# Side-chain replacements in an antibody Fv against an acyl carrier protein

Target, an acyl carrier protein from Actinomycetes (possibly a single domain): MTSALEVVRQEINEQVRQRATAVLMLTSGDPEVEEPNDLGDLDSFSVVQLILSLEDYYQVSLLEDMPTFEGKTFEDLTEFVIERIDRQEAAAEANKAGTAG

Starting Fv: VH: DVQLQESGPSLVKPSQTLSLTCSVTGDSSTYDIWSWIRKFPGNRLEYMGYVVDEEYAYYNPSLKSRISITRDTSKNQYYLDLNSVTTEDTATYYCANGPLDYWGQGTLVTVSA VL: DIVLTQSPATLSVTPGNSVSLSCRASQSVSKILHWYQQKSHESPRLLIKFAHKLQSGIPSRFSGSGSGTDFTLSINSVETEDFGMYFCQQSSVMSQTFGGGTKLEIK

Computed backbone of the complex, before any changes:
């Protein structure tokens, strides 16, 4: 039985993989590129473009924290996205609680 | 396709700031990252860095304390500022898109007293 | 930084002959190695991406091979317009680097 957290994780992982493939197609100029296996199959510019695409889609800040990201897999990036979404939501709740009066 | 054109001074004195502009024309809608590269006498190429938007840039660590790369989205331009130049900064400067598919024609900048 | 060492520094060839240019990386860059041509008074021109992907508009006499640390650019039946500088470049990490170049000149 798949938990709600696992469903969200699977959905984010699918977005990461689809967008990674799309970016690689664009930067290589090859519409028949094989799906990349991990981030190591992408050049550094493709990784940045992937991050920008995810920032736009999920409305989260990722790129400024990329220097601290040490993952190599799309699952690692999925967890990074989840963590940033959670952090951003927690900050929004803290700010709302701080100004409620 | 996109076209890039560098502009700025061809001569800069030591200790001054070298400032260059890259003007982008054509279909740039697929490119969010813009790079600067320089070529020294003797054919050595150095990647200097890139800018993504007005808030984020990457700089080559060898230049980090002296370099700034910025953009003005309304003018479709981006800029290189290199502070405290010496004669060792004499080079041909190129702007390019992030993955270096499209390059400007280059501009020679000489640093001399 | 990842050092890219190109050899030979200069390669003299008679048009019609074939050549191979070498690029070695100080550590693995996987297949994330690209080749550029630069003729006198021109900007660099991208030839090959990701070690082997020939770019649109580049003649089929150019080909690339390799992975990891050892890469080769091959030109079958060199033509007079092929003379100039050739550079390899890695972008596997943010601190991208170029090789020192190989000058291809007429024999």
């Amino acid at each position: 039985m798949t938990s709600a957290l696992e469903v969200v994780r699977q959905e984010i992982n699918e977005q990461v993989r689809q967008r990674a493939t799309a970016v690689l197609m664009l930067t290589s100029g090859d519409p028949e590129v094989e799906e990349p296996n991990d981030l190591g199959d992408l050049d550094s510019f493709s990784v940045v473009q992937l991050i920008l695409s995810l920032e736009d889609y999920y409305q989260v800040s990722l790129l400024e924290d990329m220097p601290t990201f040490e993952g190599k897999t799309f699952e690692d990036l999925t967890e990074f996205v989840i963590e940033r979404i959670d952090r951003q939501e927690a900050a929004a709740e803290a700010n709302k609680a701080g100004t409620a009066g | 396709d996109v076209q890039l054109q560098e502009s700025g001074p061809s001569l800069v004195k030591p200790s001054q700031t070298l400032s260059l502009t890259c003007s982008v024309t054509g279909d740039s809608s697929t490119y969010d990252i813009w790079s600067w590269i320089r070529k020294f006498p003797g054919n050595r190429l150095e990647y200097m860095g890139y800018v993504v938007d007005e808030e984020y840039a990457y700089y080559n660590p060898s230049l980090k304390s002296r370099i700034s790369i910025t953009r003005d989205t309304s003018k479709n331009q981006y800029y290189l500022d290199l502070n405290s130049v010496t004669t060792e900064d004499t080079a041909t400067y190129y702007c390019a898109n992030g993955p270096l598919d499209y390059w400007g024609q280059g501009t020679l900048v000489t640093v001399s007293a | 930084d990842i050092v890219l060492t190109q050899s030979p520094a200069t390669l003299s060839v008679t048009p019609g002959n074939s050549v191979s240019l070498s690029c070695r990386a100080s550590q693995s860059v996987s297949k994330i190695l690209h080749w550029y041509q630069q003729k006198s008074h021109e900007s660099p021109r991208l030839l090959i991406k990701f070690a082997h992907k020939l770019q649109s508009g580049i003649p089929s006499r150019f080909s690339g091979s390799g992975s990891g640390t050892d890469f080769t650019l091959s030109i079958n039946s060199v033509e007079t317009e092929d003379f100039g500088m050739y550079f390899c470049q890695q972008s596997s990490v943010m601190s991208q680097t170029f090789g020192g170049g190989t000058k291809l000149e007429i024999k």

The site centers on a helical stretch of the target bearing S44, F45, V48 and L52. The heavy chain initially covers its hydrophobic side chains and nearby target L63, while the light chain meets target D43, S44, F45 and the segment from L24 to D30. Binder residues are labeled heavy or light and numbered sequentially along each chain, not by an antibody scheme. All structures and effects on binding are computed, and none has been tested experimentally.

## Trial 1: heavy E55→D

Heavy E55, in CDR-H2, has no stable contact with the target. The prediction is that E55→D leaves the Fv binding about as tightly. Aspartate also stays clear of the target, which probably explains why the shorter acid matters little. The starting design is retained.

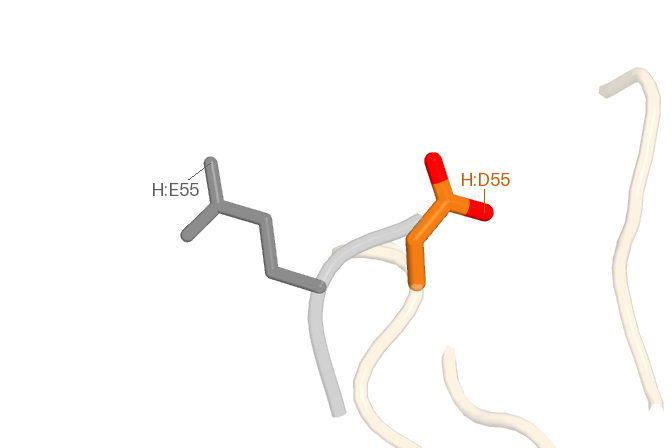
Heavy E55→D, with the old side chain gray and the new one orange; target residues, blue in other close-ups, are too distant to appear. The close-ups each come from a single predicted structure, whose polar contacts are dashed; the text counts only contacts that most of the models share.

## Trial 2: heavy I33→N

Heavy I33, in CDR-H1, lies against target F45, V48 and Q49. Between I33→N and the best design so far, the predicted advantage goes to the latter. Asparagine keeps only target F45, and heavy V52 loses target L63. A polar amide seems poorly suited to this largely hydrophobic patch.

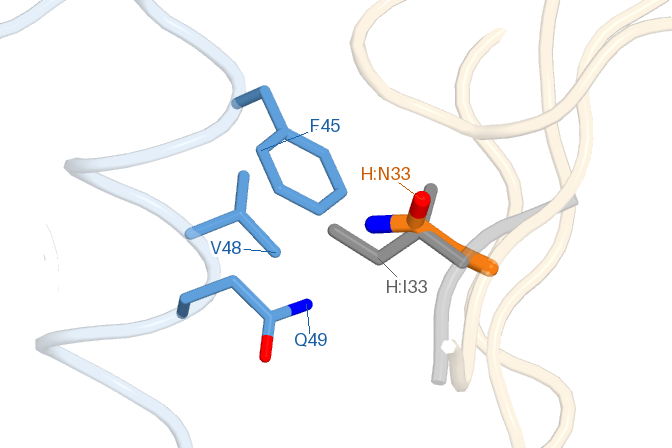
Heavy I33→N beside target F45, V48 and Q49.

## Trial 3: heavy I33→V

The same isoleucine, over target F45, V48 and Q49, is shortened by one carbon. In a word, the computed result is neutral, and isoleucine stays. Valine gives up target Q49 but holds F45 and V48, suggesting that these nonpolar contacts matter more.

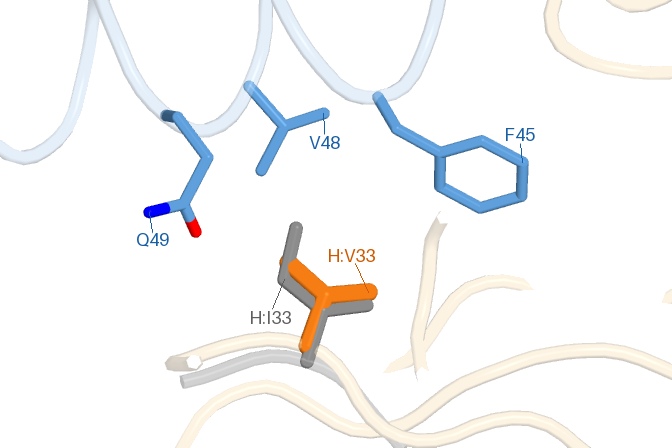
Heavy I33→V beside target F45, V48 and Q49.

## Trial 4: light S30→D

Light S30, in CDR-L1, grazes target G40. The modeled effect of S30→D on binding is detrimental, so serine stays. Aspartate likewise only grazes G40. Light S91 gains a hydrogen bond to target D43, but heavy V52 loses target L63 and light F50 loses target L24. The added negative charge may be unwelcome near target D41 and D43.

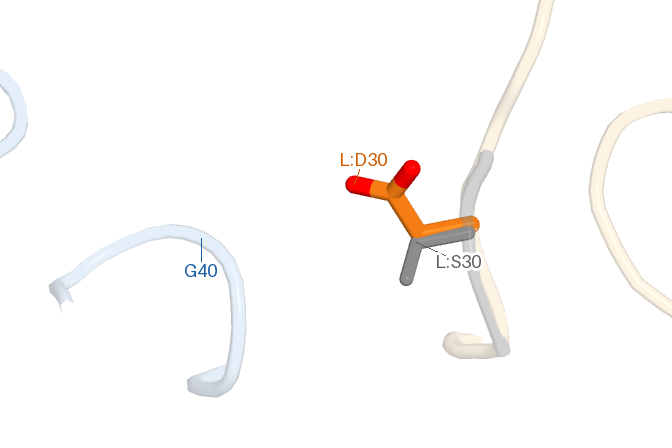
Light S30→D near target G40.

## Trial 5: heavy S35→Y

Heavy S35, in CDR-H1, makes marginal contact with target F45. Here S35→Y lowers predicted binding and is dropped. Tyrosine engages F45 no better, and that target ring gains heavy P99 while losing heavy Y47 and light Q96. The extra bulk probably disturbs the packing around it.

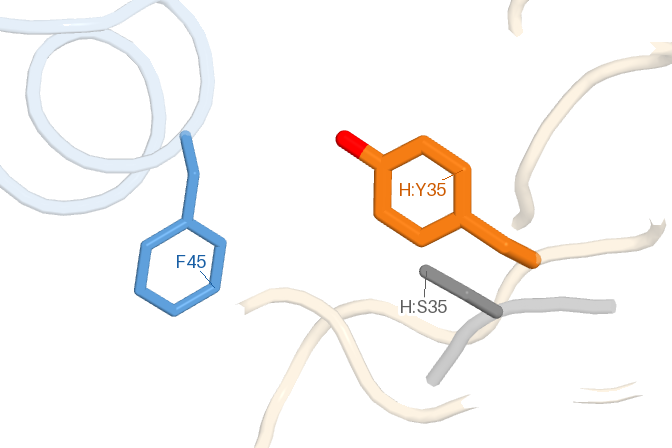
Heavy S35→Y near target F45.

## Trial 6: heavy D32→E and light S91→D, V93→P, M94→W

Heavy D32, in CDR-H1, rests on target L52. In CDR-L3, light S91 hydrogen-bonds through its backbone to target S44, light V93 skims S44, and light M94 skims target S44 and V48. With these replacements, the Fv is expected to bind about as well as before, and the set is not adopted.

Light P93 meets target S44 and V47, light W94 reaches target M66, and CDR-L1 gains contacts with target D41 and L42. Light D91 hydrogen-bonds to target S44 but places its charge beside target D43. Heavy E32 scarcely reaches the target, and light Q96 loses target F45. Gains and penalties may cancel.

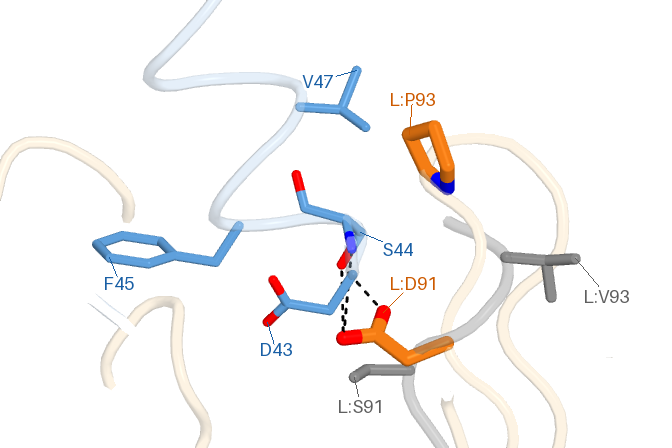
Light S91→D and V93→P with target D43, S44, F45 and V47.

## Trial 7: heavy I33→L

Heavy I33, contacting target F45, V48 and Q49, is exchanged for its isomer. In the model, I33→L leaves binding about as tight, and isoleucine remains. Leucine preserves those contacts, and light S91 gains a hydrogen bond to target D43. Hydrophobic character appears more important here than branching.

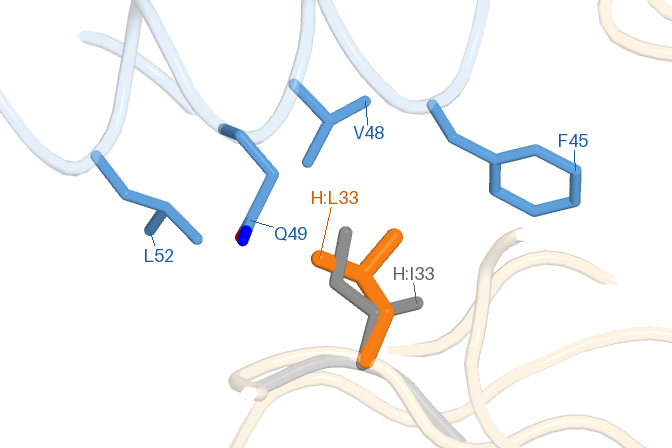
Heavy I33→L with target F45, V48, Q49 and L52.

## Trial 8: heavy I33→M, E55→D and light I32→V, M94→W

Heavy I33 covers target F45, V48 and Q49, while heavy E55 has no steady partner. Light I32, in CDR-L1, touches target D43, and light M94 skims target S44 and V48. Against the best design so far, the predicted advantage goes to the variant, and all four replacements are carried forward.

Light W94 spreads over target S44, V47, V48 and M66, and light V32 fits against target D41, L42 and D43. Heavy M33 holds target F45 and V48, while heavy D55 remains unengaged. Neighboring contacts also shift, including a new hydrogen bond from heavy D32 to target Q49. The broad indole on a mostly nonpolar surface is a plausible contributor, but it also appears in the neutral trial 6, and no single replacement can be credited.

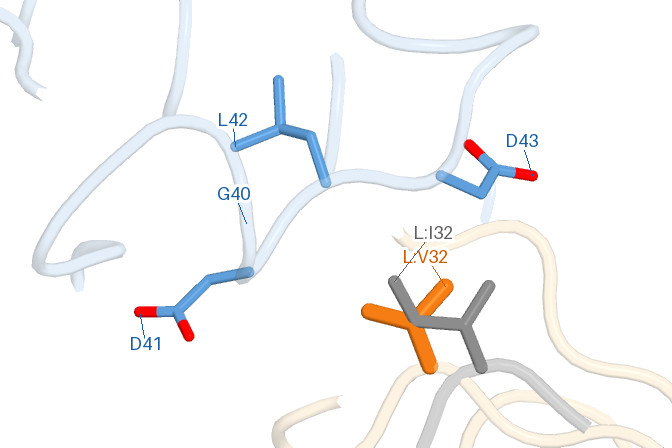
Light I32→V with target G40, D41, L42 and D43.

## Trial 9: heavy D32→Y, G98→A and light S30→Y, S92→D

Heavy D32 hydrogen-bonds to target Q49, and heavy G98, in CDR-H3, brushes target F45. Light S30 now hydrogen-bonds to target D41, and light S92, in CDR-L3, to the backbone of target G40. In short, the computed result is far worse, and the set is discarded.

The variant cannot be placed reliably on the target, so no contacts explain the result. Losing small hydrogen-bonding groups and adding an acid near target D41 are possible causes.

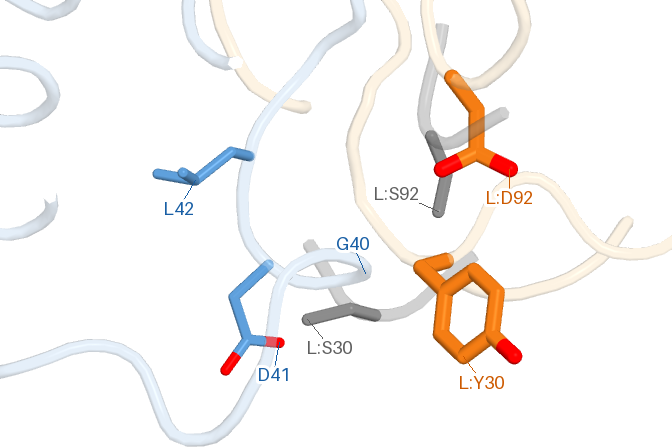
Light S30→Y and S92→D with target G40, D41 and L42.

## Trial 10: light F50→P

Light F50, in CDR-L2, lies across target L24, S28 and D43. The predicted effect of F50→P is strongly detrimental, so phenylalanine stays. Proline makes no lasting contact. Light K49 trades its hydrogen bond to the target T27 backbone for a salt bridge with target D43, and CDR-L3 contacts rearrange. These changes apparently cannot replace the aromatic surface, and proline may also distort the loop.

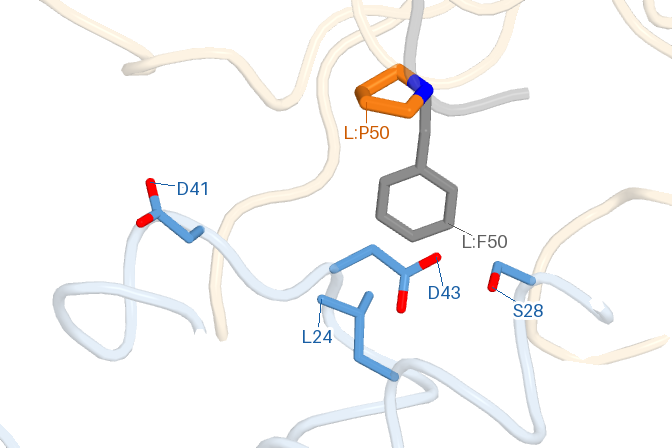
Light F50→P with target L24, S28, D41 and D43.

## Trial 11: heavy P99→W and light F50→V, S91→Q, W94→L

Heavy P99, in CDR-H3, contacts target F45, and light F50 contacts target L24, S28 and D43. Light S91 hydrogen-bonds to target S44, and light W94 covers target S44, V47, V48 and M66. Here the replacements sharply lower predicted binding and are not kept.

No dependable binding geometry emerges. Removing two aromatic contacts while enlarging two small residues may spoil the fit, but the effects cannot be separated.

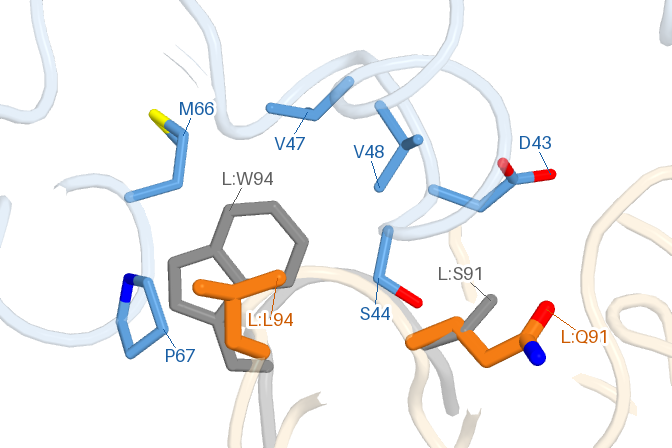
Light W94→L and S91→Q with target D43, S44, V47, V48, M66 and P67.

## Trial 12: heavy D53→R

Heavy D53, in CDR-H2, has no persistent target contact. With D53→R, the Fv is expected to bind better, and the replacement is carried forward. Arginine just reaches target L52, E55 and L63, while heavy D32 loses its hydrogen bond to target Q49. Such faint contacts explain little, and the likelier benefit is the change from negative to positive charge near target E55.

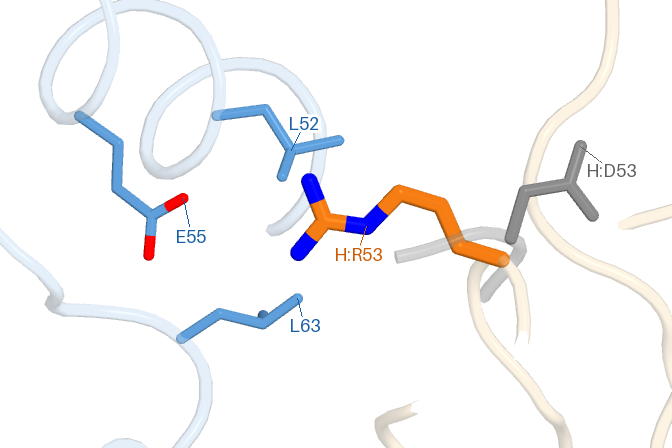
Heavy D53→R with target L52, E55 and L63.

## Trial 13: light S92→L

Light S92 hydrogen-bonds to the backbone of target G40. The prediction is that S92→L leaves the Fv binding far less tightly, so serine stays. Leucine rests against G40 without that bond, and light S30 and V32 both lose target D41, although CDR-H2 gains contacts with target L52 and E64. The small hydroxyl side chain probably helps seat the neighboring CDR-L1.

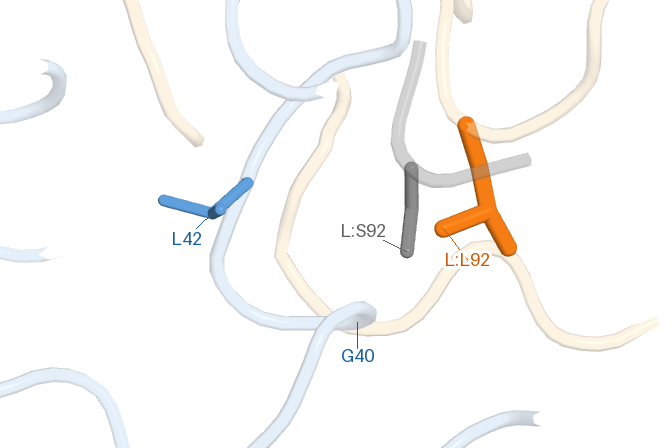
Light S92→L with target G40 and L42.

## Trial 14: light V93→M

Light V93 now hydrogen-bonds through its backbone to target S44. Between V93→M and the best design so far, the computed advantage goes to the variant, which is carried forward. Methionine reaches target L39, G40 and K72, and its backbone hydrogen-bonds with those of target L42 and S44. The long, flexible side chain seems to cover surface that valine cannot, outweighing the loss of light W94 contacts with target S44 and V48.

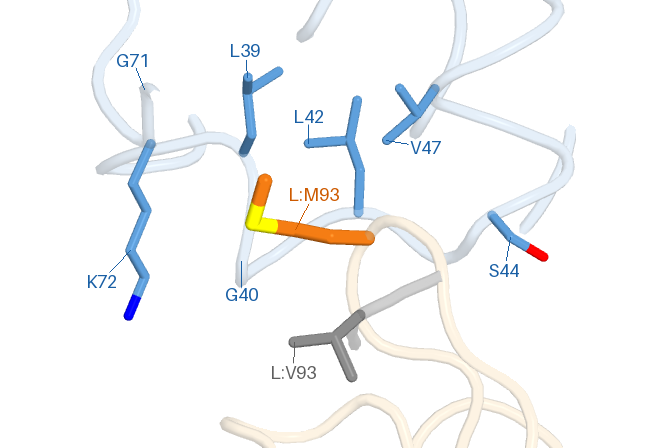
Light V93→M with target L39, G40, L42, S44, V47, G71 and K72.

## Trial 15: heavy Y50→L

Heavy Y50, in CDR-H2, now sits against target V48. In a word, the predicted result of Y50→L is worse, and tyrosine stays. Leucine has no stable target contact, although heavy Y56 gains target E64. The ring probably supplies the reach needed to meet the helix.

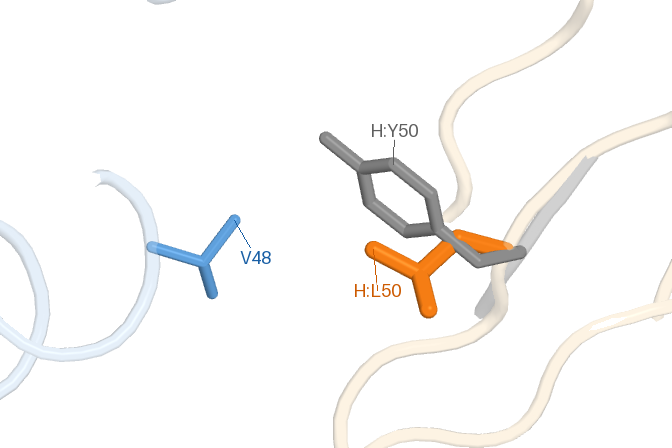
Heavy Y50→L near target V48.

## The resulting design and what the predictions favor

The best design overall carries heavy I33→M, D53→R and E55→D with light I32→V, V93→M and M94→W. It is predicted to bind far better than the starting Fv, and its interface is modeled with confidence.

Final Fv: VH: DVQLQESGPSLVKPSQTLSLTCSVTGDSSTYDMWSWIRKFPGNRLEYMGYVVREDYAYYNPSLKSRISITRDTSKNQYYLDLNSVTTEDTATYYCANGPLDYWGQGTLVTVSA VL: DIVLTQSPATLSVTPGNSVSLSCRASQSVSKVLHWYQQKSHESPRLLIKFAHKLQSGIPSRFSGSGSGTDFTLSINSVETEDFGMYFCQQSSMWSQTFGGGTKLEIK

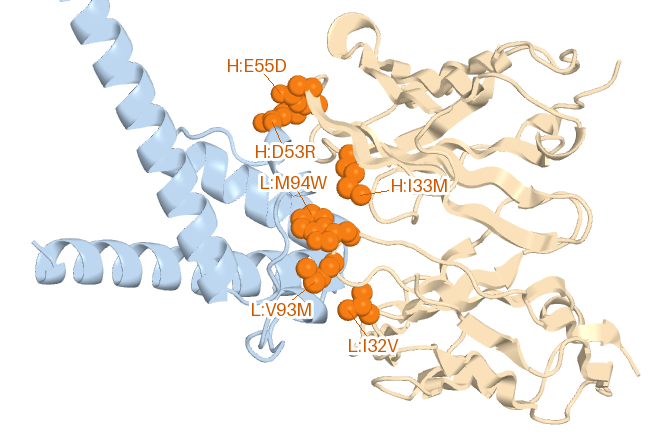
The final complex, with the target pale blue, the Fv pale orange and side chains that differ from the start as orange spheres.

Over target F45, V48, L52 and L63, the predictions favor nonpolar packing, supplied by heavy Y31, M33, Y50, V52, Y56 and P99. Heavy position 33 accepts several hydrophobic side chains, whereas heavy position 50 prefers tyrosine to leucine. A positive charge suits the edge of this patch, where heavy R53 forms a salt bridge with target E55 in the final model.

On the light chain, they favor an aromatic ring at position 50 against target L24, S28 and D43, and a long nonpolar side chain at 93. Light V32 and W94 add packing, though they are tested only in combinations. Small polar residues suit light 30 and 92, which hydrogen-bond to target D41 and G40, while the CDR-L3 backbone pairs with target L42 and S44.

The predictions argue against a polar amide at heavy 33, bulk at heavy 35, an acid at light 30, proline at light 50 and a hydrophobic replacement for the hydroxyl at light 92.